Side-chain changes in a nanobody against a putative XylS-type protein

The target, a putative XylS-type protein from Pseudomonadota: MPIRGQEMIEYGNHRVHSTPRLGSILNTHSPYKIHHCLGTEKLIIRVDRSLLERHCQQHLGRTLRKEIEFQPEMPLDSRQGQSWMRMVGWIYDSLSVDEELPPLLYAQYESMLVNMLLACQPHTYSAELFEDEKTSIAPAFVKRVERFIEEHAHEPITIVDMAEHVGVSSRSLFTGFRRFRNTSPMLHLKEVRLRSVNEELKRQGPGTTTVTAVAFRWGFSHLGHFTTDYKRRFGESPSETLAR

The starting binder, a nanobody of 126 residues: DVQLVESGGGLVQAGGSLRLSCAASGFTISKYAMYWGRQAPGKGREWVSGIFRLDDYPAYASSVKGRFTISRDNAKNTLYLQMNNLKPEDTALYYCVKTPNKGLDIMLIGGTFDYWGQGTQVTVSS

Predicted starting complex, target first:
Amino acid sequence: MPIRGQEMIEYGNHRVHSTPRLGSILNTHSPYKIHHCLGTEKLIIRVDRSLLERHCQQHLGRTLRKEIEFQPEMPLDSRQGQSWMRMVGWIYDSLSVDEELPPLLYAQYESMLVNMLLACQPHTYSAELFEDEKTSIAPAFVKRVERFIEEHAHEPITIVDMAEHVGVSSRSLFTGFRRFRNTSPMLHLKEVRLRSVNEELKRQGPGTTTVTAVAFRWGFSHLGHFTTDYKRRFGESPSETLAR
Amino acid sequence: DVQLVESGGGLVQAGGSLRLSCAASGFTISKYAMYWGRQAPGKGREWVSGIFRLDDYPAYASSVKGRFTISRDNAKNTLYLQMNNLKPEDTALYYCVKTPNKGLDIMLIGGTFDYWGQGTQVTVSS
């Protein structure tokens, strides 16, 4: 039998509002509270902070430096929102029997709920969790060097600089990139620099800059080698990219 | 077998107080989220207040916040609703509900109804 709840629920000094197409998350020091309005029904889910943190840390491979804070609005008609609602509905139906379930089964449902929330709702660590499914196997130091390269590609950085940044030997850095990226750190730096030049040439347009100026800005010192590498990578010369 | 028996209703003047009790048998009240609902004559059922399993955390409908207090006594296996500053619009049949799960801290309001006993009538005169 359906029962009507209020659209607004109050928790201490906090007030929560939700609609059929928009759920909400209250980010507090208490357990996270998730609210969904389902026509004449209202679904309230509380998720323990330490449980969320443990699962997030497990996926990232490190401890968290910041609290997990979710986007408060939960669009329920998006792909992610629909996936979340289907999973929650299934878990709720599975738990609506009047019999004891084995503790392992409750643990599995809990893990599914937590992991789907982390996957479907934007939060403090969403970018890191979804950073790259293509690179999800690589060791942390390889990923950290990739980030260092992205941030410093315009500077005259060396393998020594990269290795020092992540606290490994140059040999370990080279082996890691070979094994998990099938490339070297310096080749990766070149690829980042080539992409940066390509993007700048597209943005600038003809008459506003030169190929030489952009190439030097991104750390290429030998224009002939640069032009050959650029054409091999993008299928056209840098001058052709700029002319578009 | 699961039973919920509500008591403590009655006739009271506006501004008065009542304490409702819900005696539970057949299950351990502390293992479940529970709530109070009410139904006024000619109106649909309304959620009033709920109490979560993990830490007895209370939640209230805006219409009763500050006037009603939900609690439970796990030793007596009994849920309570203290109602203060009662208004004529609080007139309704009041009933308690056991939610179906105990492993997760989830409350579905208006879903499957395990027990809606006969309830206890609260009538507030103006």

The site combined strands and helices of the target. In the starting model, the binder's CDR3 loop ran along the strand from Lys42 to Arg46, making backbone hydrogen bonds, and reached a helical surface around Tyr92 and Leu95, near the acidic Asp98 and Glu100. CDR2 faced target Tyr11, Lys33, Ile44 and Arg46, while the framework met the target's N-terminal region. Residues are numbered sequentially along each chain, not by an antibody scheme.

All structures and binding outcomes here were predicted by computation, and none came from an assay. Each candidate was made from the best design so far, called the template, and compared with it.

1. Tyrosine in place of Pro58 and serine in place of Pro100 produced looser predicted binding than the template. In CDR2, Pro58 had only grazed target Tyr11, while Pro100 in CDR3 had rested against target Ser96. The candidate could not be placed on the target reliably, so its contacts were unknown. Proline restricts the backbone, and these changes may have altered the shape of either loop.

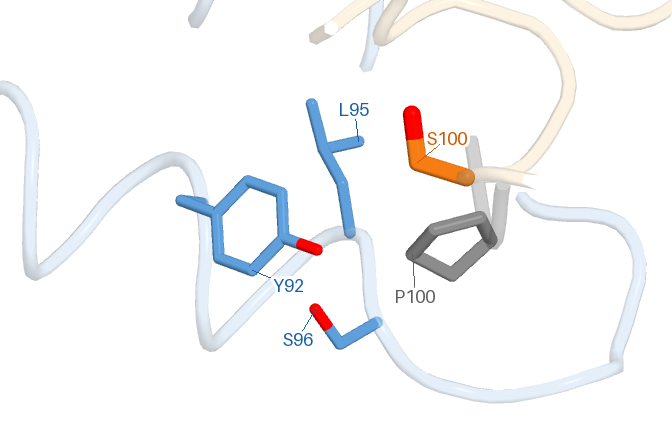
Serine in place of Pro100, laid onto the earlier pose near target Tyr92, Leu95 and Ser96, with the old side chain gray, the new one orange and target residues blue. Each close-up shows one of several predicted models, with close polar atoms joined by dashes; the discussion ignores those that don't recur across predictions.

2. Against the template, the candidate with serine in place of Pro100 and glutamate in place of Asp105 lost on predicted affinity. Asp105 in CDR3 had held target Arg46 through packing, a salt bridge and a backbone hydrogen bond. Glutamate keeps the charge but is longer, which may have spoiled that fit. No dependable pose emerged, however, and the serine shared with the previous candidate could also have been responsible.

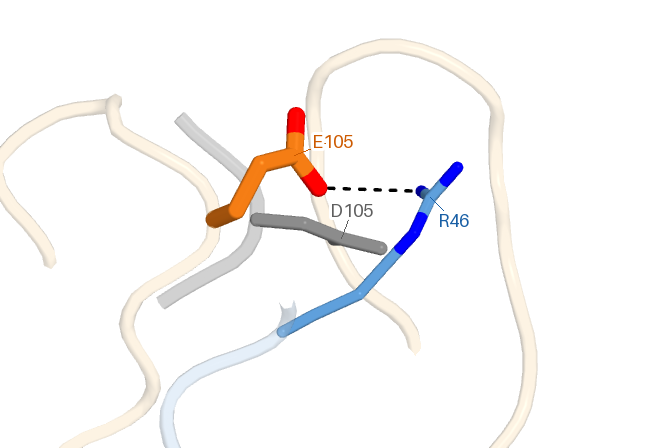
Glutamate in place of Asp105, with target Arg46.

3. With aspartate in place of Met107 and leucine in place of Phe113, both in CDR3, predicted binding weakened greatly. Met107 had made a backbone hydrogen bond with target Ile44, whereas Phe113 had no lasting contact. The new complex was too uncertain to interpret. Aspartate favors strand geometry poorly and would bring charge near a nonpolar side chain, but the loss of Phe113 might also have disturbed the loop.

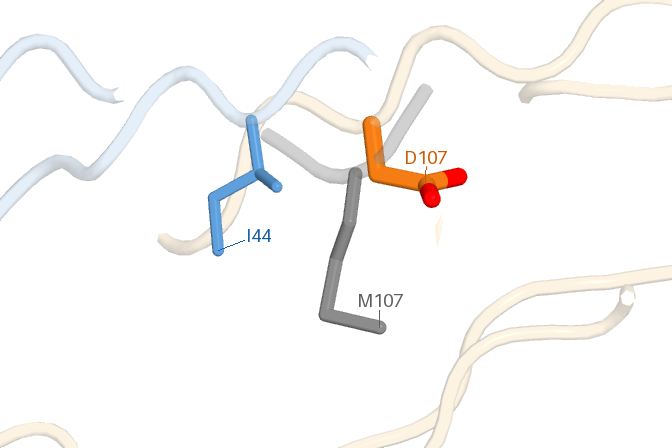
Aspartate in place of Met107, beside target Ile44.

4. With glutamate in place of Leu108 and proline in place of Ile109, the nanobody was predicted to be a far inferior binder. In CDR3, Leu108 had packed against target Glu41, Leu43 and Tyr92, and Ile109 against target Lys42 and Ile44, with a backbone hydrogen bond to Lys42. No reliable pose was found, but chemistry suggested a problem with each change. Glutamate would put a negative charge near target Glu41, and proline lacks the amide hydrogen used in strand pairing.

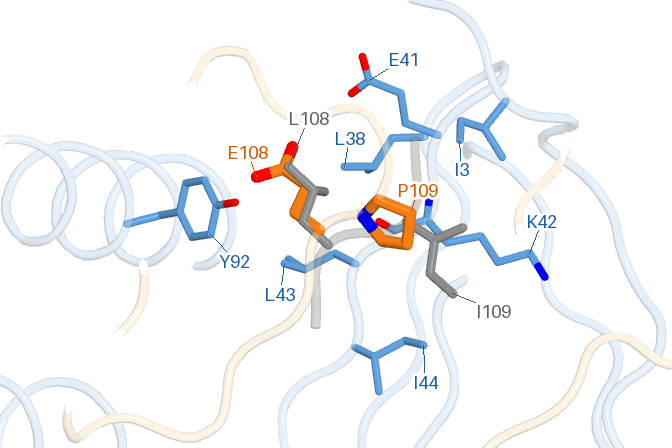
Glutamate in place of Leu108 and proline in place of Ile109, among target residues including Glu41, Lys42, Leu43, Ile44 and Tyr92.

5. Alanine in place of Ile106 and methionine in place of Gly110 gave looser computed binding than the template. Ile106 in CDR3 had linked strand and helix by touching target Ile45 and Tyr92, and nearby Gly110 had brushed target Ile3, Thr40 and Glu41. Alanine may have left a gap, or methionine may have lacked room. The candidate's placement was too doubtful to tell.

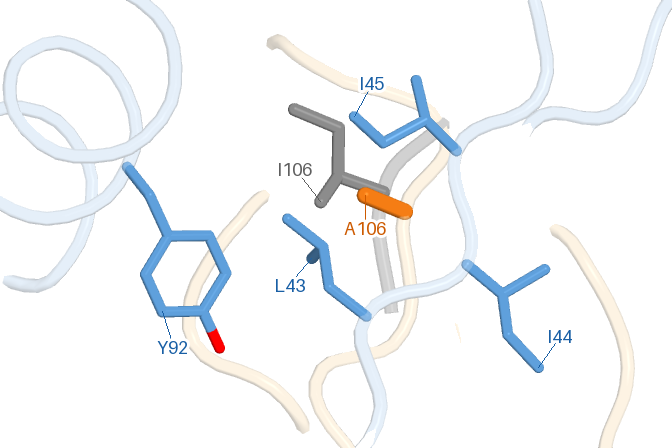
Alanine in place of Ile106, with target Leu43, Ile44, Ile45 and Tyr92.

6. The candidate with tryptophan in place of Phe52 and leucine in place of Ile106 lost heavily to the template on predicted affinity. Phe52 in CDR2 had lain against target Ile44 and Arg46, and Ile106 against target Ile45 and Tyr92. Both changes preserved nonpolar character, so size or shape probably mattered, although there was no trustworthy pose to show how.

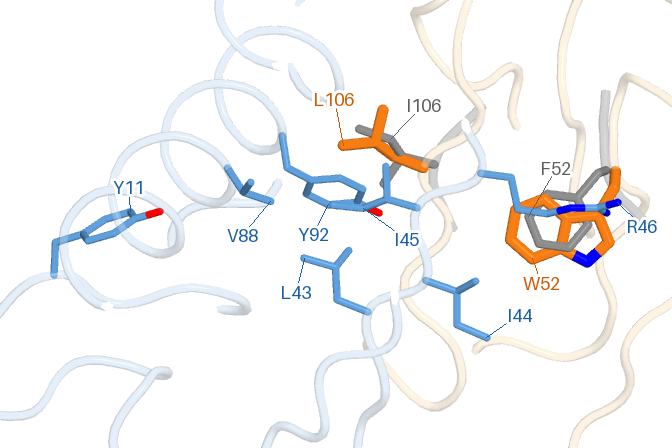
Tryptophan in place of Phe52 and leucine in place of Ile106, near target residues including Ile44, Ile45, Arg46 and Tyr92.

7. With glycine in place of Ile109 and aspartate in place of Gly110, modelled binding weakened sharply. Glycine removed the side chain that had covered target Lys42 and Ile44, and aspartate would have brought a like charge toward target Glu41. Either could have contributed, and the model settled on no clear arrangement.

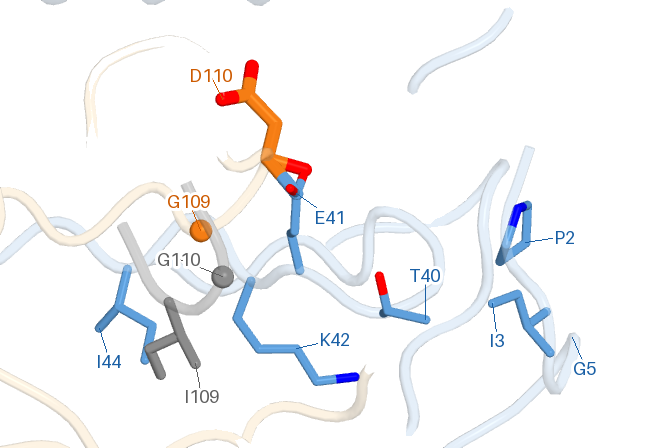
Glycine in place of Ile109 and aspartate in place of Gly110, near target residues including Ile3, Glu41, Lys42 and Ile44.

8. With leucine in place of both Ile109 and Gly110, the nanobody was expected to be a much poorer binder. Its contacts could not be established. Leucine lacks the β-branching that suits isoleucine to a strand, so it may have fitted less well along target Lys42 and Ile44. At position 110 it may have crowded the target or strained the loop.

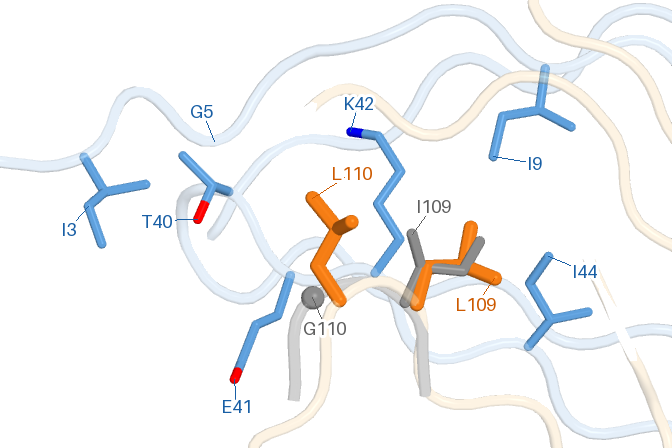
Leucine in place of Ile109 and of Gly110, near target residues including Thr40, Glu41, Lys42 and Ile44.

9. Tryptophan in place of both Tyr57 and Met107 produced roughly equivalent predicted binding, and the starting design remained the template. Tyr57 in CDR2 had packed against target Tyr11, Lys33 and Arg46, of which Trp57 kept only Tyr11. Binder Asp55 also lost its salt bridge to target Arg46. In exchange, Trp107 added packing to its backbone bond with target Ile44, and binder Phe52 and Leu54 gained contact with target Tyr11 and Arg46, respectively. Gains and losses apparently balanced.

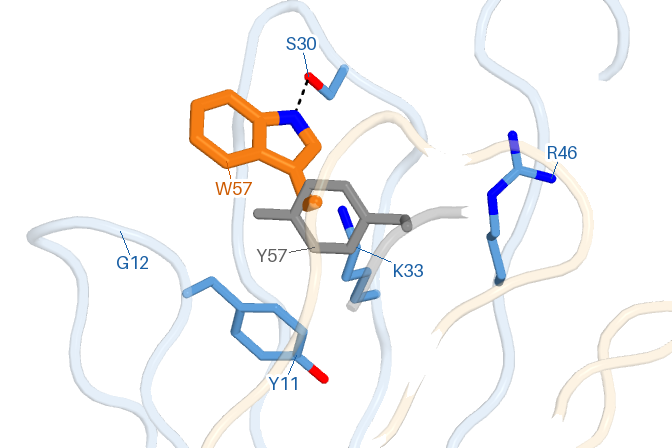
Tryptophan in place of Tyr57, with target Tyr11, Gly12, Ser30, Lys33 and Arg46.

10. Against the template, the candidate with aspartate in place of Lys31 and glutamate in place of Tyr57 won on predicted affinity. Where tyrosine had offered packing, Glu57 formed salt bridges with target Lys33 and Arg46. Binder Ser62 also gained a backbone hydrogen bond with target Met8. Position 31 in CDR1 made no stable contact before or after, so matching the basic patch was the likelier explanation, though neither change was tested alone. Both were carried into the new template.

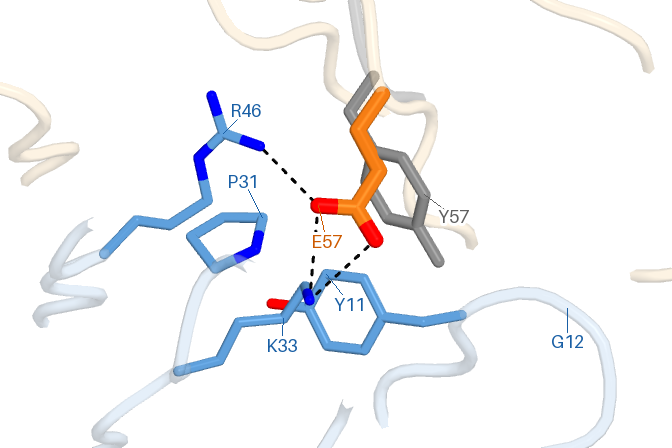
Glutamate in place of Tyr57, with target Tyr11, Gly12, Pro31, Lys33 and Arg46.

11. With aspartate in place of Tyr35 and threonine in place of Ile109, predicted binding fell steeply. Tyr35 in CDR1 had lightly touched target Ile3, and Asp35 found no steady partner. Thr109 hydrogen-bonded to the backbone of target Lys42 but lost isoleucine's packing against Ile3, Lys42 and Ile44. The binder shifted, gaining contacts elsewhere while giving up ones with target Ile9, Glu10 and Tyr11. Threonine is β-branched but polar, which suggested that branching alone was insufficient, although Asp35 may have shared the blame.

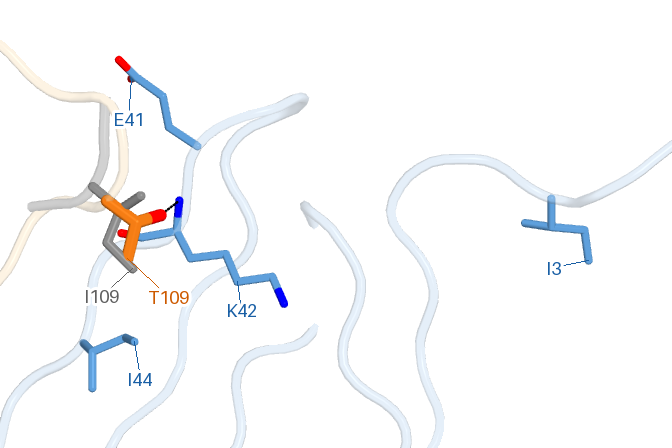
Threonine in place of Ile109, with target Ile3, Glu41, Lys42 and Ile44.

12. With tyrosine in place of Phe52 and tryptophan in place of Phe113, the nanobody was computed to be an inferior binder. Tyr52 stayed against target Ile44 and Arg46 but lost the contact with Tyr11 that Phe52 made in this template, and binder Ser62 no longer packed against target Glu10. Binder Trp113 and Asn101 both gained contact with target Tyr92. These mixed effects did not clearly explain the outcome.

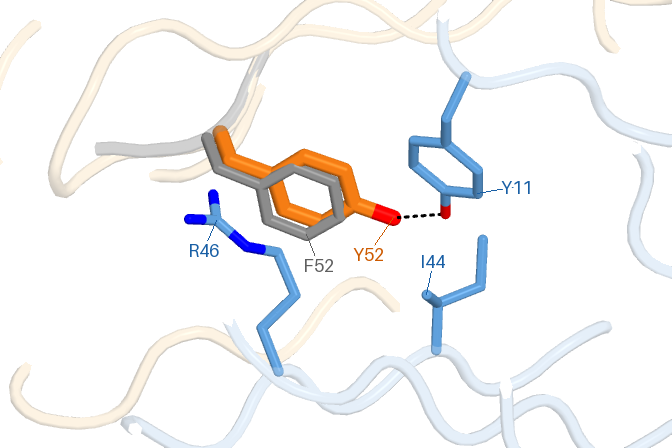
Tyrosine in place of Phe52, with target Tyr11, Ile44 and Arg46.

13. Arginine in place of Gly103 and aspartate in place of Gly110, both in CDR3, produced looser predicted binding than the template. Arg103 packed against target Tyr106, which glycine had scarcely reached, while Asp110 only skimmed target Thr40 and Glu41. The contacts showed no obvious cause. Repulsion from Glu41 was one possibility, and loss of the backbone conformations that glycine allows was another.

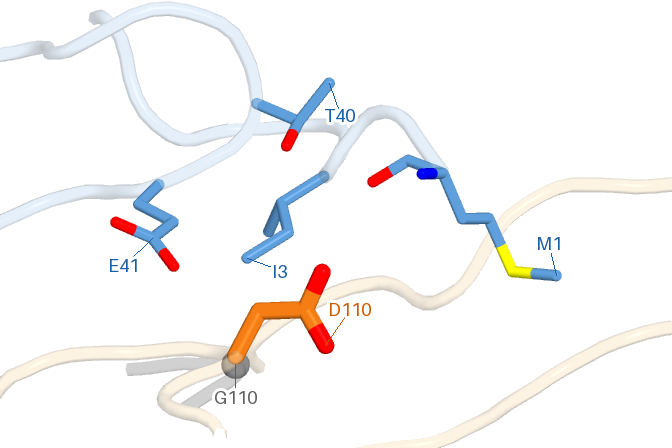
Aspartate in place of Gly110, with target Met1, Ile3, Thr40 and Glu41.

14. The candidate with tryptophan in place of Ala59 and arginine in place of Pro100 beat the template on predicted affinity. Ala59 in CDR2 had reached only target Tyr11, whereas the large ring of Trp59 covered Ile9, Tyr11 and Ile44. Arg100 gave up proline's contact with target Tyr92 but kept Ser96, adding a hydrogen bond to the Val97 backbone and a salt bridge with Asp98. Elsewhere, binder Leu104 gained target Tyr109, and binder Ser62 lost its bond to target Met8. Nonpolar burial and charge pairing may both have helped, and this candidate became the template.

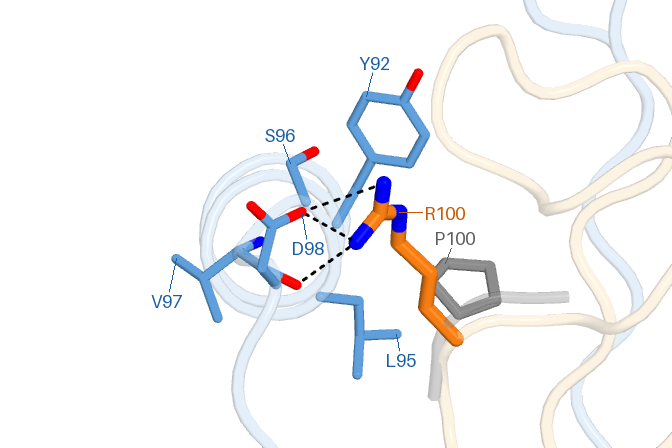
Arginine in place of Pro100, with target Tyr92, Leu95, Ser96, Val97 and Asp98.

15. With threonine in place of Arg100 and glycine in place of Ile109, modelled binding weakened greatly. Thr100 lost the interactions of arginine, including the salt bridge to target Asp98, and merely grazed target Leu95 and Val97. Gly109 kept the backbone bond to target Lys42 but none of the packing against Lys42 and Ile44. New contacts with target Met1 and Ile3 evidently did not compensate.

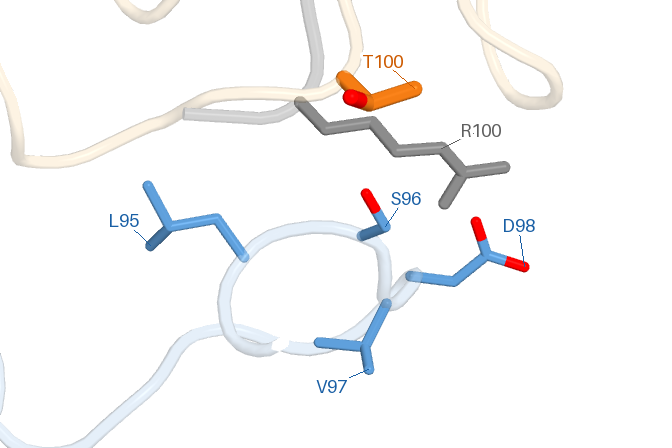
Threonine in place of Arg100, with target Leu95, Ser96, Val97 and Asp98.

16. With glycine in place of Asp55 and isoleucine in place of Leu108, the nanobody was predicted to be a poorer binder. Ile108 touched target Glu41, Leu43 and Tyr92, as leucine had. In CDR2, however, Gly55 lost the salt bridge to target Arg46, and binder Glu57 lost its bridges to Lys33 and Arg46. This disrupted charge network seemed the likelier cause, despite new packing by binder Phe52 and Asp56.

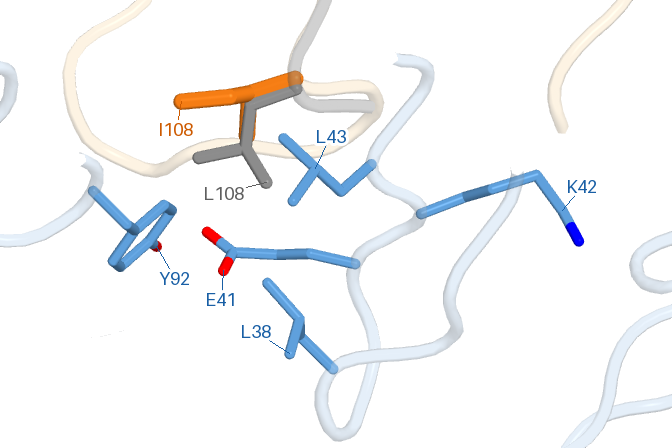
Isoleucine in place of Leu108, with target Leu38, Glu41, Lys42, Leu43 and Tyr92.

The best design was candidate 14, carrying aspartate in place of Lys31, glutamate in place of Tyr57, tryptophan in place of Ala59 and arginine in place of Pro100. Its predicted binding was far better than that of the starting design, and its interface was modelled with moderate confidence.

Its sequence: DVQLVESGGGLVQAGGSLRLSCAASGFTISDYAMYWGRQAPGKGREWVSGIFRLDDEPWYASSVKGRFTISRDNAKNTLYLQMNNLKPEDTALYYCVKTRNKGLDIMLIGGTFDYWGQGTQVTVSS

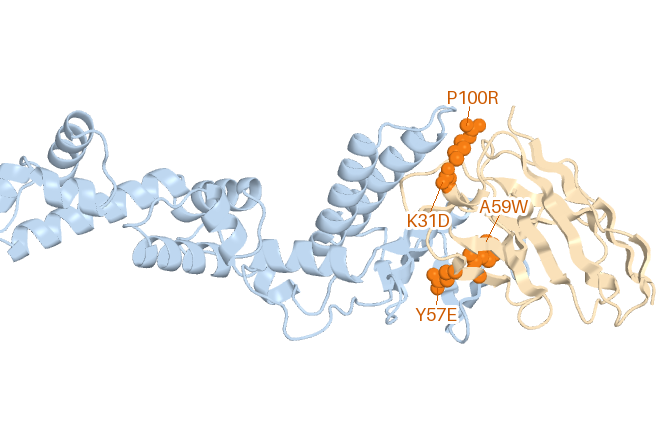
The whole final complex, with the target pale blue, the binder pale orange and the side chains that differ from the start as orange spheres.

The predictions favored a binder whose CDR3 paired with the target strand from Lys42 to Arg46 through the backbones of Asp105, Met107 and Ile109, supported by the nonpolar side chains of Leu104, Ile106, Leu108 and Ile109. They also favored matched charges: acidic binder residues at 55, 57 and 105 for the patch formed by target Lys33 and Arg46, and basic ones at 100 and 102 for target Asp98 and Glu100. Aromatic rings, phenylalanine at binder position 52 and tryptophan at 59, suited the surface around target Ile9, Tyr11 and Ile44.

Because changes always came in pairs, the warnings for single binder positions were inferences. The most consistent was against replacing Ile109, since every candidate that did so was predicted to bind far worse, even with leucine. The predictions also disfavored adding a side chain at Gly110, exchanging Phe52 or Ile106 for similar residues, placing an acid at 107 or 108, and removing the charged side chains at 55 or 100.